The starting design is a nanobody that lies against a helical face of RaiA, a bacterial ribosome-associated translation inhibitor.

Target sequence: MNIKLTARHFKARPDLQQFAADAVHSLRHVYDGILGADIVLEDETKMGVDKTAEISLFVNKDRLVAKERTDEFKKSIVGCVDKLERMLVKYKQKRHENRHHQKTEPQTGTIY

Starting nanobody: EVQLVESGGGLVQAGGSLRLSCVASGITGGLGFMAWYRQPPGNERDWVATIGSVSISYADSVKGRFTVSRDNAKNTLYLQMNSLEPEDTATYYCWDLRRNIWGQGTLVTVSS

In silico complex, binder last:
Amino acid sequence: MNIKLTARHFKARPDLQQFAADAVHSLRHVYDGILGADIVLEDETKMGVDKTAEISLFVNKDRLVAKERTDEFKKSIVGCVDKLERMLVKYKQKRHENRHHQKTEPQTGTIY
Amino acid sequence: EVQLVESGGGLVQAGGSLRLSCVASGITGGLGFMAWYRQPPGNERDWVATIGSVSISYADSVKGRFTVSRDNAKNTLYLQMNSLEPEDTATYYCWDLRRNIWGQGTLVTVSS
Repeated sequence: MNIKLTARHFKARPDLQQFAADAVHSLRHVYDGILGADIVLEDETKMGVDKTAEISLFVNKDRLVAKERTDEFKKSIVGCVDKLERMLVKYKQKRHENRHHQKTEPQTGTIY
Repeated sequence: EVQLVESGGGLVQAGGSLRLSCVASGITGGLGFMAWYRQPPGNERDWVATIGSVSISYADSVKGRFTVSRDNAKNTLYLQMNSLEPEDTATYYCWDLRRNIWGQGTLVTVSS
């Protein structure tokens, strides 16, 4: 999975970049059809609770987006991953319901 | 501070069962997205299972034999391992995404 990370108005330290990448990579175990991800981290220092994460997952014919704003980037990233997990489960169920069923091997861990 | 402590590892005959526990101490806000990994002797750490808020996933090699579960009242993550084989021999680790921490590991040895 290709991951692109953008940090706006600050320099993201390597440990934060690695955490964000690892957190998004963990979503592959929820759904293996993720084609790529964009991670945008933004520091809006004027607001106090101003560490924003926006994570976009690219799936077949769709884009799933979550955004969180908290006092820490790691908390914001976790909030995005929590939301994206729920979106991915719904996306899987919708694709399963709409797909032609002939001769398709079932995915491991798919909820039917 | 927050720590993860695995337990329940040991020596077991092939075909046997073990239940691993991962207790999170110093937790506020409960367990979130958690995972089990394992590191066979002399090898890299491999993914075993993931439990999120609404999803559970397993590696193909353990599907049908291992079951991950969570008890939020006890802040404990479990891995029930059945039908163990010598290739399941590894140090097993839990990972907490929310806090980005790993446990120290618990050794499982499966003999024939």

Residues are numbered sequentially along each chain, not by an antibody scheme. The binder's CDR2 holds the target's Glu85 through hydrogen bonds from Ser53, Val54 and Ser55, while Ser57 and framework Trp47 meet the target's His29. Phe33 of CDR1 rests on the target's Ser26, Val30 and Glu85. In CDR3, Trp95 touches the target's Ser26, Leu97 covers Phe19, Ala23 and Val81, and Asn100 also reaches Phe19.

All structures and binding effects here are computed estimates that await experimental confirmation. Each round makes replacements in the binder, starting from the best design so far, the incumbent.

With glycine in place of Ser55, predicted binding is worse than that of the starting design, which remains the incumbent. The serine packs against the target's Glu85 and hydrogen-bonds to it through both side chain and backbone. The variant has no reliable pose, but the missing hydroxyl and a more flexible loop are plausible costs.

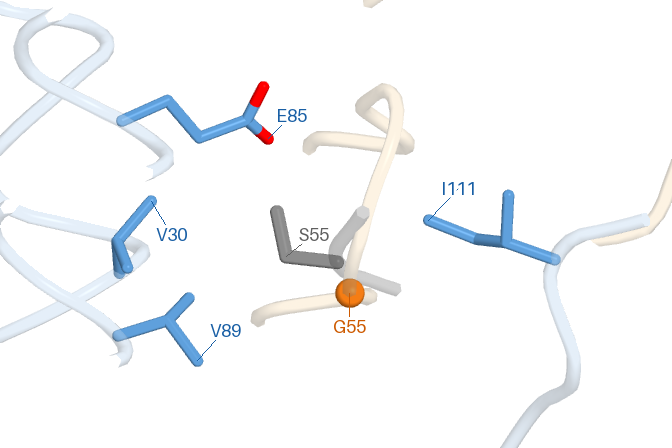
Glycine in place of Ser55 near the target's Val30, Glu85, Val89 and Ile111, with the old side chain gray, the new one orange and target residues blue. Dashes in these pictures mark polar contacts in a single prediction; some don't hold up in repeat predictions, and the text doesn't count them.

With asparagine in place of Ser53, the modelled hold on the target tightens, and the variant becomes the incumbent. Asparagine keeps the backbone hydrogen bond to the target's Glu85 and adds a bond to Asp82. Its longer amide side chain probably reaches a carboxylate that serine cannot.

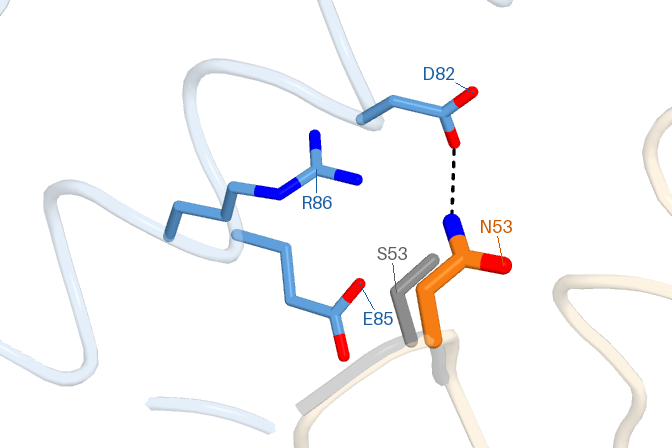
Asparagine in place of Ser53, with the target's Asp82, Glu85 and Arg86.

Isoleucine in place of Phe33, together with glycine in place of Ser55, leaves the predicted hold far tighter, and both are carried forward. The binder shifts on the target. Where the phenyl ring covered the target's Ser26, Val30, Val81 and Glu85, isoleucine rests on His29, and Gly55 gives up the serine's bonds to Glu85 and merely grazes His29. Asn53 loses both its hydrogen bonds. In exchange, the binder's Tyr37 bonds to the target's Asp22, Trp47 moves from His29 to His25, and Thr50 settles on Ser26. The two smaller residues seem to allow a different seating, in which a glycine that was unfavorable alone finds a place.

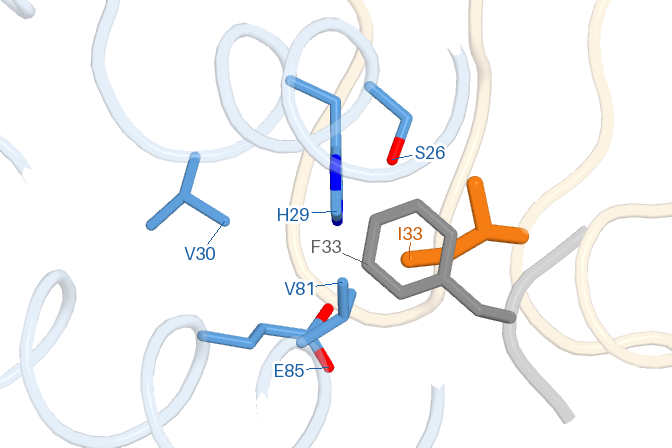
Isoleucine in place of Phe33, with the target's Ser26, His29, Val30, Val81 and Glu85.

The modelled complex suggests that asparagine in place of Gly32, with lysine in place of Ile56, leaves binding about the same, so neither is kept. Position 32 has no steady contact either way. Position 56 bonds to the target's His29 backbone to backbone, which lysine does as well as isoleucine. The binder's Val54 loses a contact with His29 at no evident cost.

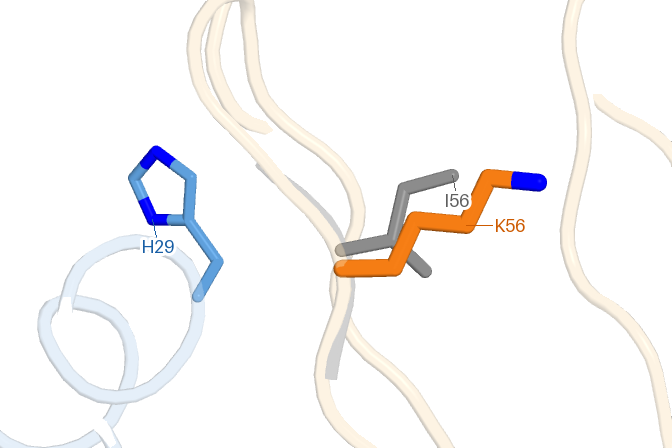
Lysine in place of Ile56, with the target's His29.

The predicted effect of asparagine in place of Gly32, now paired with aspartate in place of Asn100, is favorable, and the pair enters the incumbent. Asn32 again finds no steady partner. Aspartate preserves the packing on the target's Phe19 and adds both packing and a salt bridge with Lys74. That charge pair is the likeliest source of the gain, although the aspartate is not tested alone.

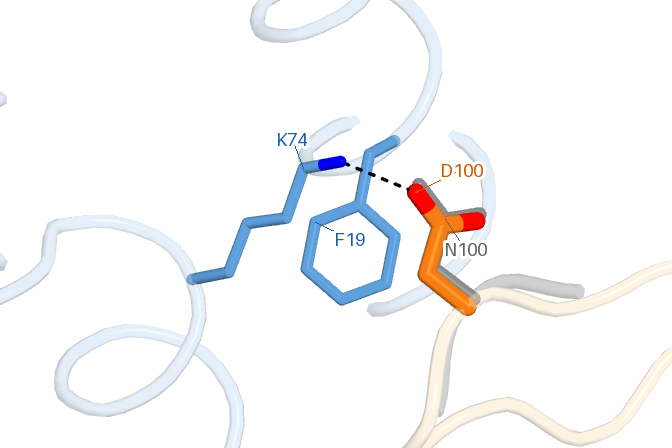
Aspartate in place of Asn100, with the target's Phe19 and Lys74.

With valine in place of Gly52 and alanine in place of Ser57, computed binding is far worse than the incumbent's, and both are dropped. Gly52 only brushes the target's His29, and Ser57 lies against Arg28. No dependable pose emerges. A branched side chain may crowd the space that glycine leaves open, but the two effects cannot be separated.

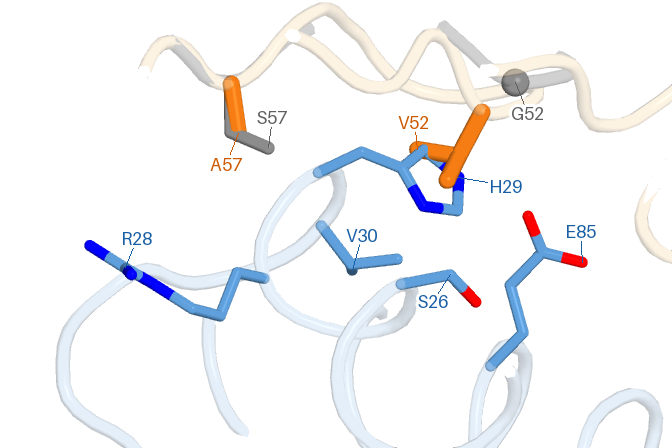
Valine in place of Gly52 and alanine in place of Ser57, laid onto the earlier pose near the target's Ser26, Arg28, His29, Val30 and Glu85.

With leucine in place of Thr50 and methionine in place of Asp100, the predicted hold loosens, and the incumbent stands. Leucine keeps the threonine's contact with the target's Ser26 but not with His29. Methionine lies along the target's Phe19, Lys74 and Lys75 but cannot form a salt bridge. Elsewhere, the binder's Trp47 and Asn53 gain hydrogen bonds, while Ile56 loses its backbone bond and Trp95 leaves the target's Phe19. The new contacts apparently do not repay the lost ones.

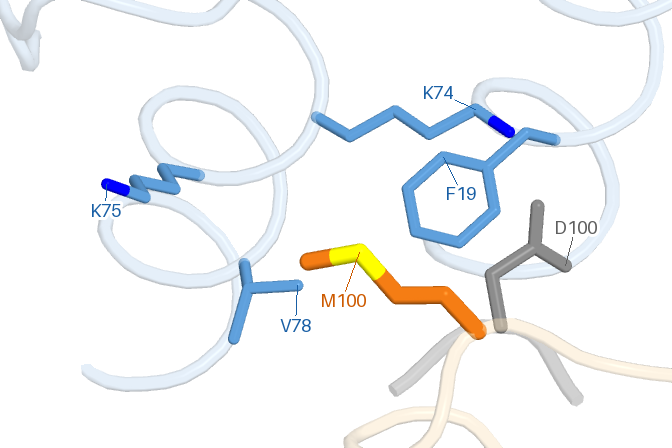
Methionine in place of Asp100, with the target's Phe19, Lys74, Lys75 and Val78.

Phenylalanine in place of Ile33, restoring the original residue, leaves the modelled hold far looser and is not kept. The ring touches more of the target, adding Ser26 and Val81 to His29, and the binder's Asn53 regains its backbone bond to Glu85. However, the binder's Ile56 loses its backbone bond to His29, and Ser57 slips from Arg28 to His29. The bulky ring probably displaces CDR2, and this single replacement shows how much the incumbent's predicted binding depends on position 33.

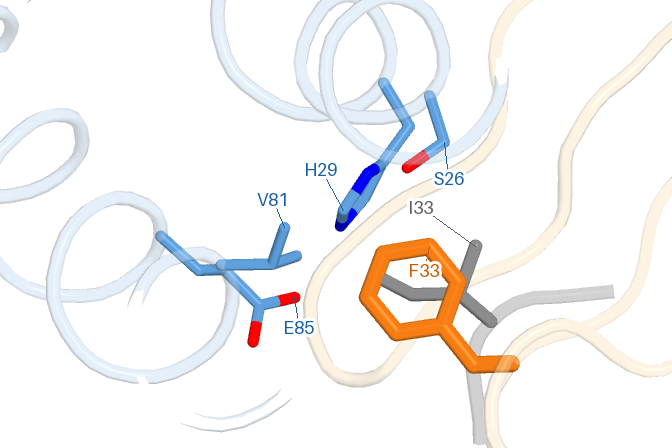
Phenylalanine in place of Ile33, with the target's Ser26, His29, Val81 and Glu85.

The modelled complex suggests that phenylalanine in place of Gly55 greatly loosens binding, so glycine stays. Glycine makes only glancing contact with the target's His29, and the variant cannot be placed with confidence. Slight contact need not mean spare room: the loop may pass too close to the target to admit a ring.

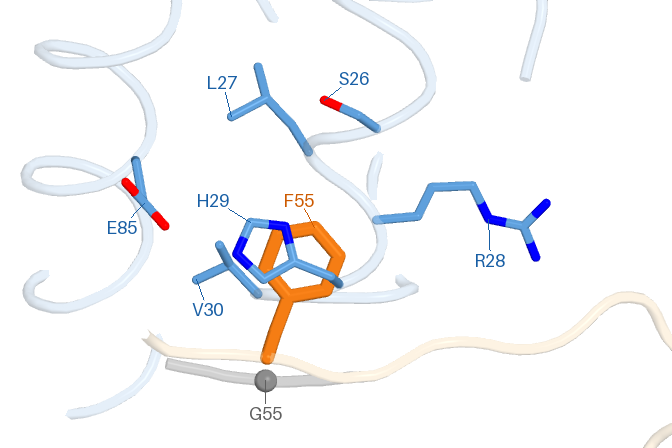
Phenylalanine in place of Gly55, laid onto the earlier pose near the target's Ser26 to Val30 and Glu85.

The computed effect of leucine in place of Ile51, with glutamine in place of Gly55, is strongly detrimental, and the incumbent is unchanged. Ile51 has no steady target contact to lose, and the variant's pose is uncertain. The preceding round casts suspicion on position 55, though leucine could also disturb the loop's support.

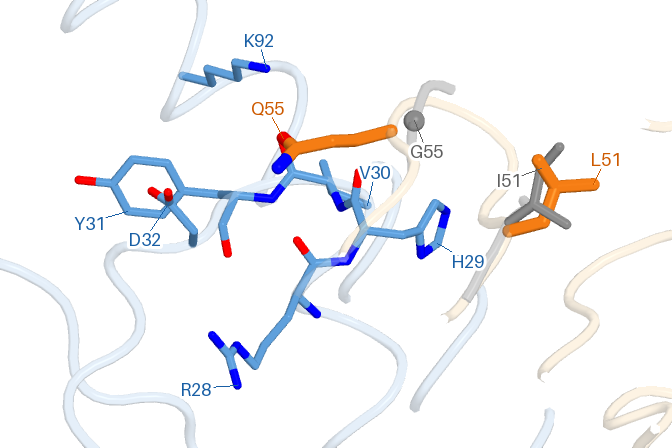
Leucine in place of Ile51 and glutamine in place of Gly55, laid onto the earlier pose near the target's Arg28 to Asp32 and Lys92.

With isoleucine in place of Thr50, predicted binding is on par with that of the incumbent, which keeps its threonine. Isoleucine retains the contacts with the target's Ser26 and His29 and adds His25, while the binder's Tyr37 gains packing on Asp22. Both residues branch at the beta carbon, so shape may matter more here than the hydroxyl.

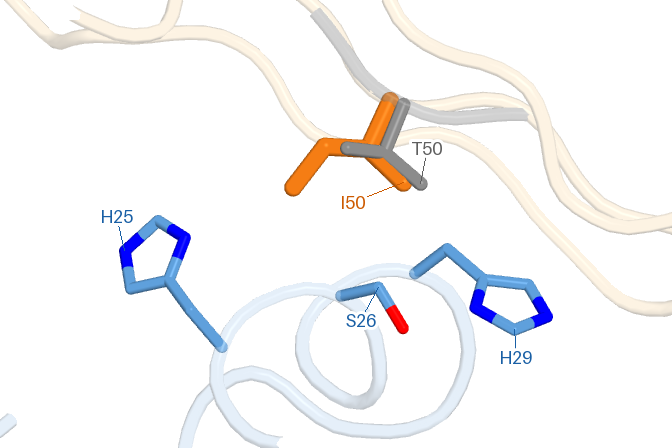
Isoleucine in place of Thr50, with the target's His25, Ser26 and His29.

With lysine in place of Gly55, the modelled hold loosens sharply, and the replacement is discarded. Again, the light touch on the target's His29 gives way to no trustworthy pose. Aromatic, polar and charged residues have now fared alike here, suggesting that this seating needs either glycine's small size or a backbone conformation that glycine adopts most easily.

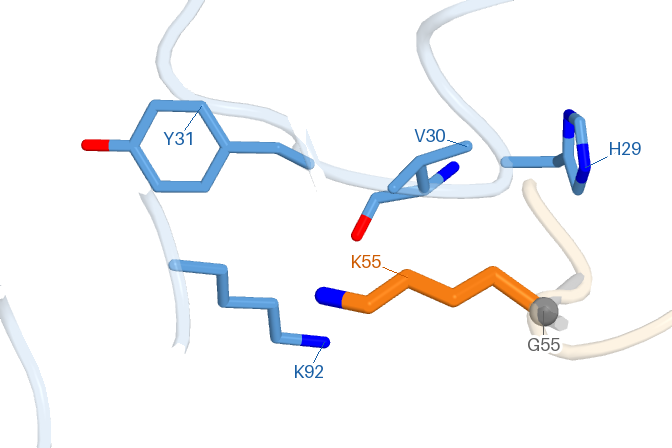
Lysine in place of Gly55, laid onto the earlier pose near the target's His29, Val30, Tyr31 and Lys92.

Leucine in place of Ile33 leaves the predicted hold looser, so isoleucine remains. Both isomers rest on the target's His29, and the contacts do not explain the difference. Isoleucine's branch near the backbone may give a fit that neither leucine nor phenylalanine reproduces.

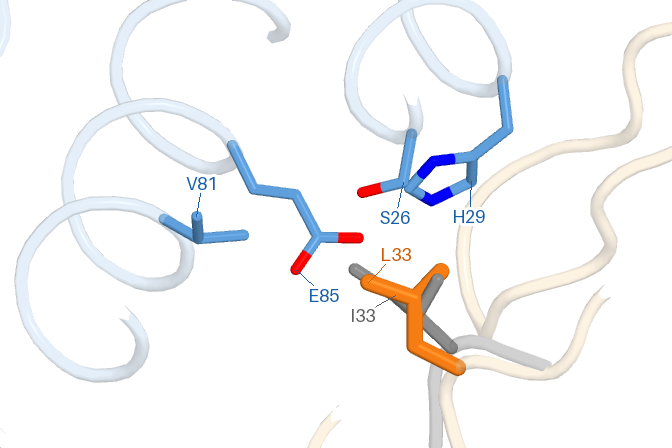
Leucine in place of Ile33, with the target's Ser26, His29, Val81 and Glu85.

The modelled complex suggests that glycine in place of Ser57, with lysine in place of Arg98, loosens binding, and neither is adopted. Serine packs against the target's Arg28, whereas glycine only skims Arg28 and His29. Lysine keeps the arginine's salt bridge to the target's Asp82 and adds contact with Val78. The cost could lie in the thinner packing at position 57 or in trading guanidinium for a simple amine.

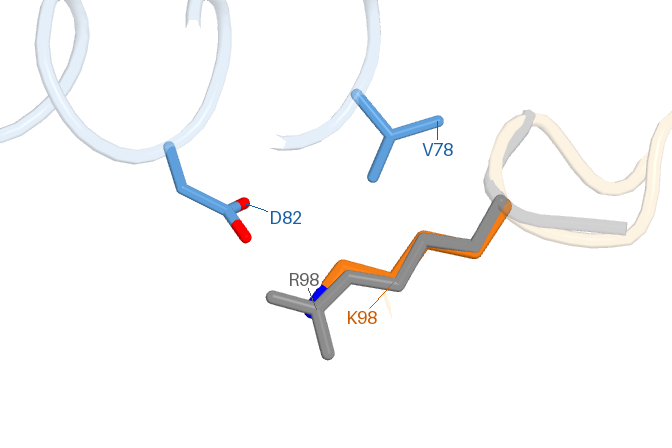
Lysine in place of Arg98, with the target's Val78 and Asp82.

The predicted effect of aspartate in place of Val54 is roughly neutral, and valine is retained. Both residues lie against the target's Val30, Glu85 and Val89. Aspartate brings a like charge close to Glu85, and the contacts do not reveal why this is tolerated.

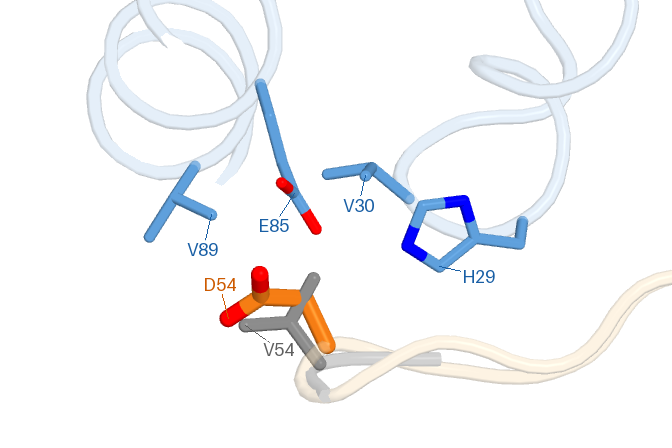
Aspartate in place of Val54, with the target's His29, Val30, Glu85 and Val89.

With phenylalanine in place of Trp95 and aspartate in place of Leu97, computed binding is far worse than the incumbent's, and both are set aside. Tryptophan covers the target's Phe19 and Asp22, and leucine covers Ala23. The variant finds no convincing pose. Shrinking the ring and bringing a carboxylate onto a largely nonpolar patch could each be responsible.

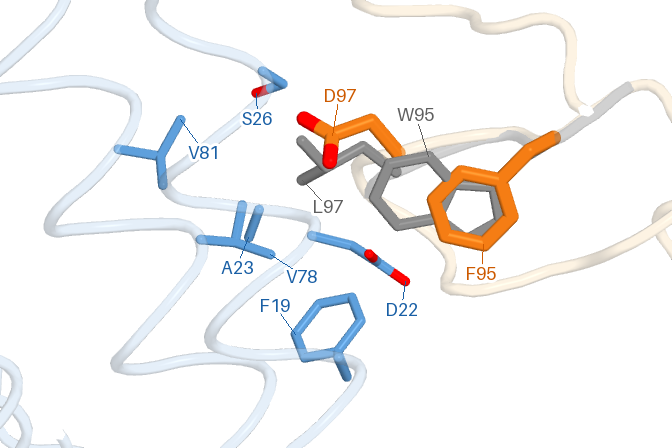
Phenylalanine in place of Trp95 and aspartate in place of Leu97, laid onto the earlier pose near the target's Phe19, Asp22, Ala23, Ser26, Val78 and Val81.

With glutamine in place of Ile33 and threonine in place of Val54, the predicted hold loosens greatly, and the incumbent stays. Isoleucine's packing on the target's His29 and valine's on Val30, Glu85 and Val89 have no reliably modelled counterpart. Since position 54 tolerates even aspartate while position 33 is sensitive to shape, glutamine is the likelier cause.

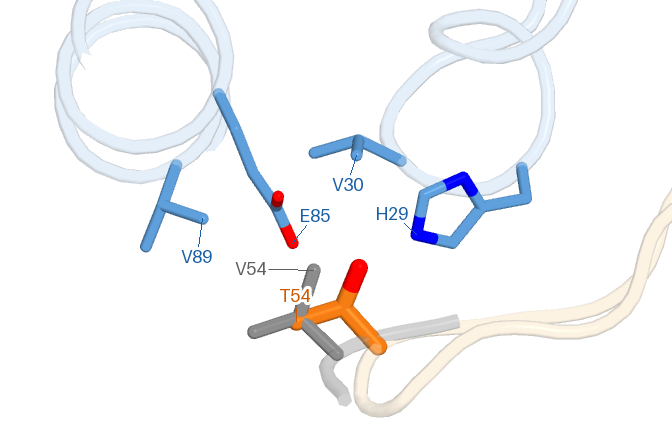
Threonine in place of Val54, with the target's His29, Val30, Glu85 and Val89.

The best design overall is therefore the incumbent from the fifth round, carrying Asn32, Ile33, Asn53, Gly55 and Asp100. Its interface is modelled with confidence, and it is predicted to bind far better than the starting design.

Final nanobody: EVQLVESGGGLVQAGGSLRLSCVASGITGGLNIMAWYRQPPGNERDWVATIGNVGISYADSVKGRFTVSRDNAKNTLYLQMNSLEPEDTATYYCWDLRRDIWGQGTLVTVSS

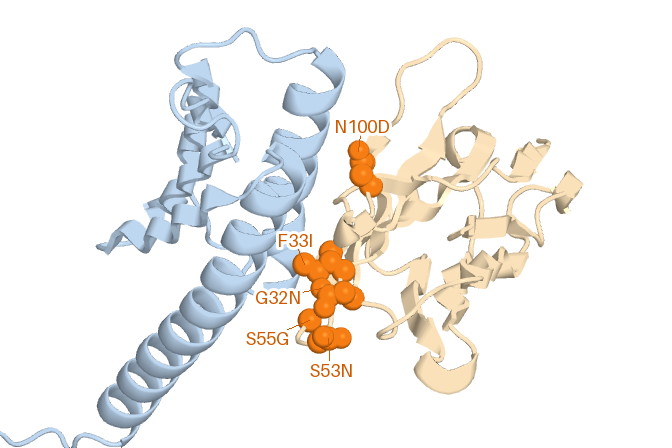
The whole final complex, with the target pale blue, the binder pale orange and side chains that differ from the start as orange spheres.

The predictions favor a binder that fits closely around the target's His29, with isoleucine at position 33, a beta-branched residue at 50, the backbone of 56 free to hydrogen-bond, and glycine at 55. Serine at 57 rests on the target's Arg28, while framework Tyr37 bonds to Asp22 and Trp47 covers His25 and Arg28. In CDR3, they favor keeping the nonpolar Trp95 and Leu97 over the target's Phe19 and Ala23, flanked by complementary charges: Arg98 for the target's Asp82 and Asp100 for its Lys74. Binder positions 32 and 54, and the side chain at 56, appear more forgiving.

In this seating, the predictions argue against a ring or even leucine at position 33, a large side chain at 55 and, less certainly, bulk at 52, a charge at 97 or loss of the charge at 100. Added contacts are not enough when they come at the expense of the fit between CDR2 and the target's His29.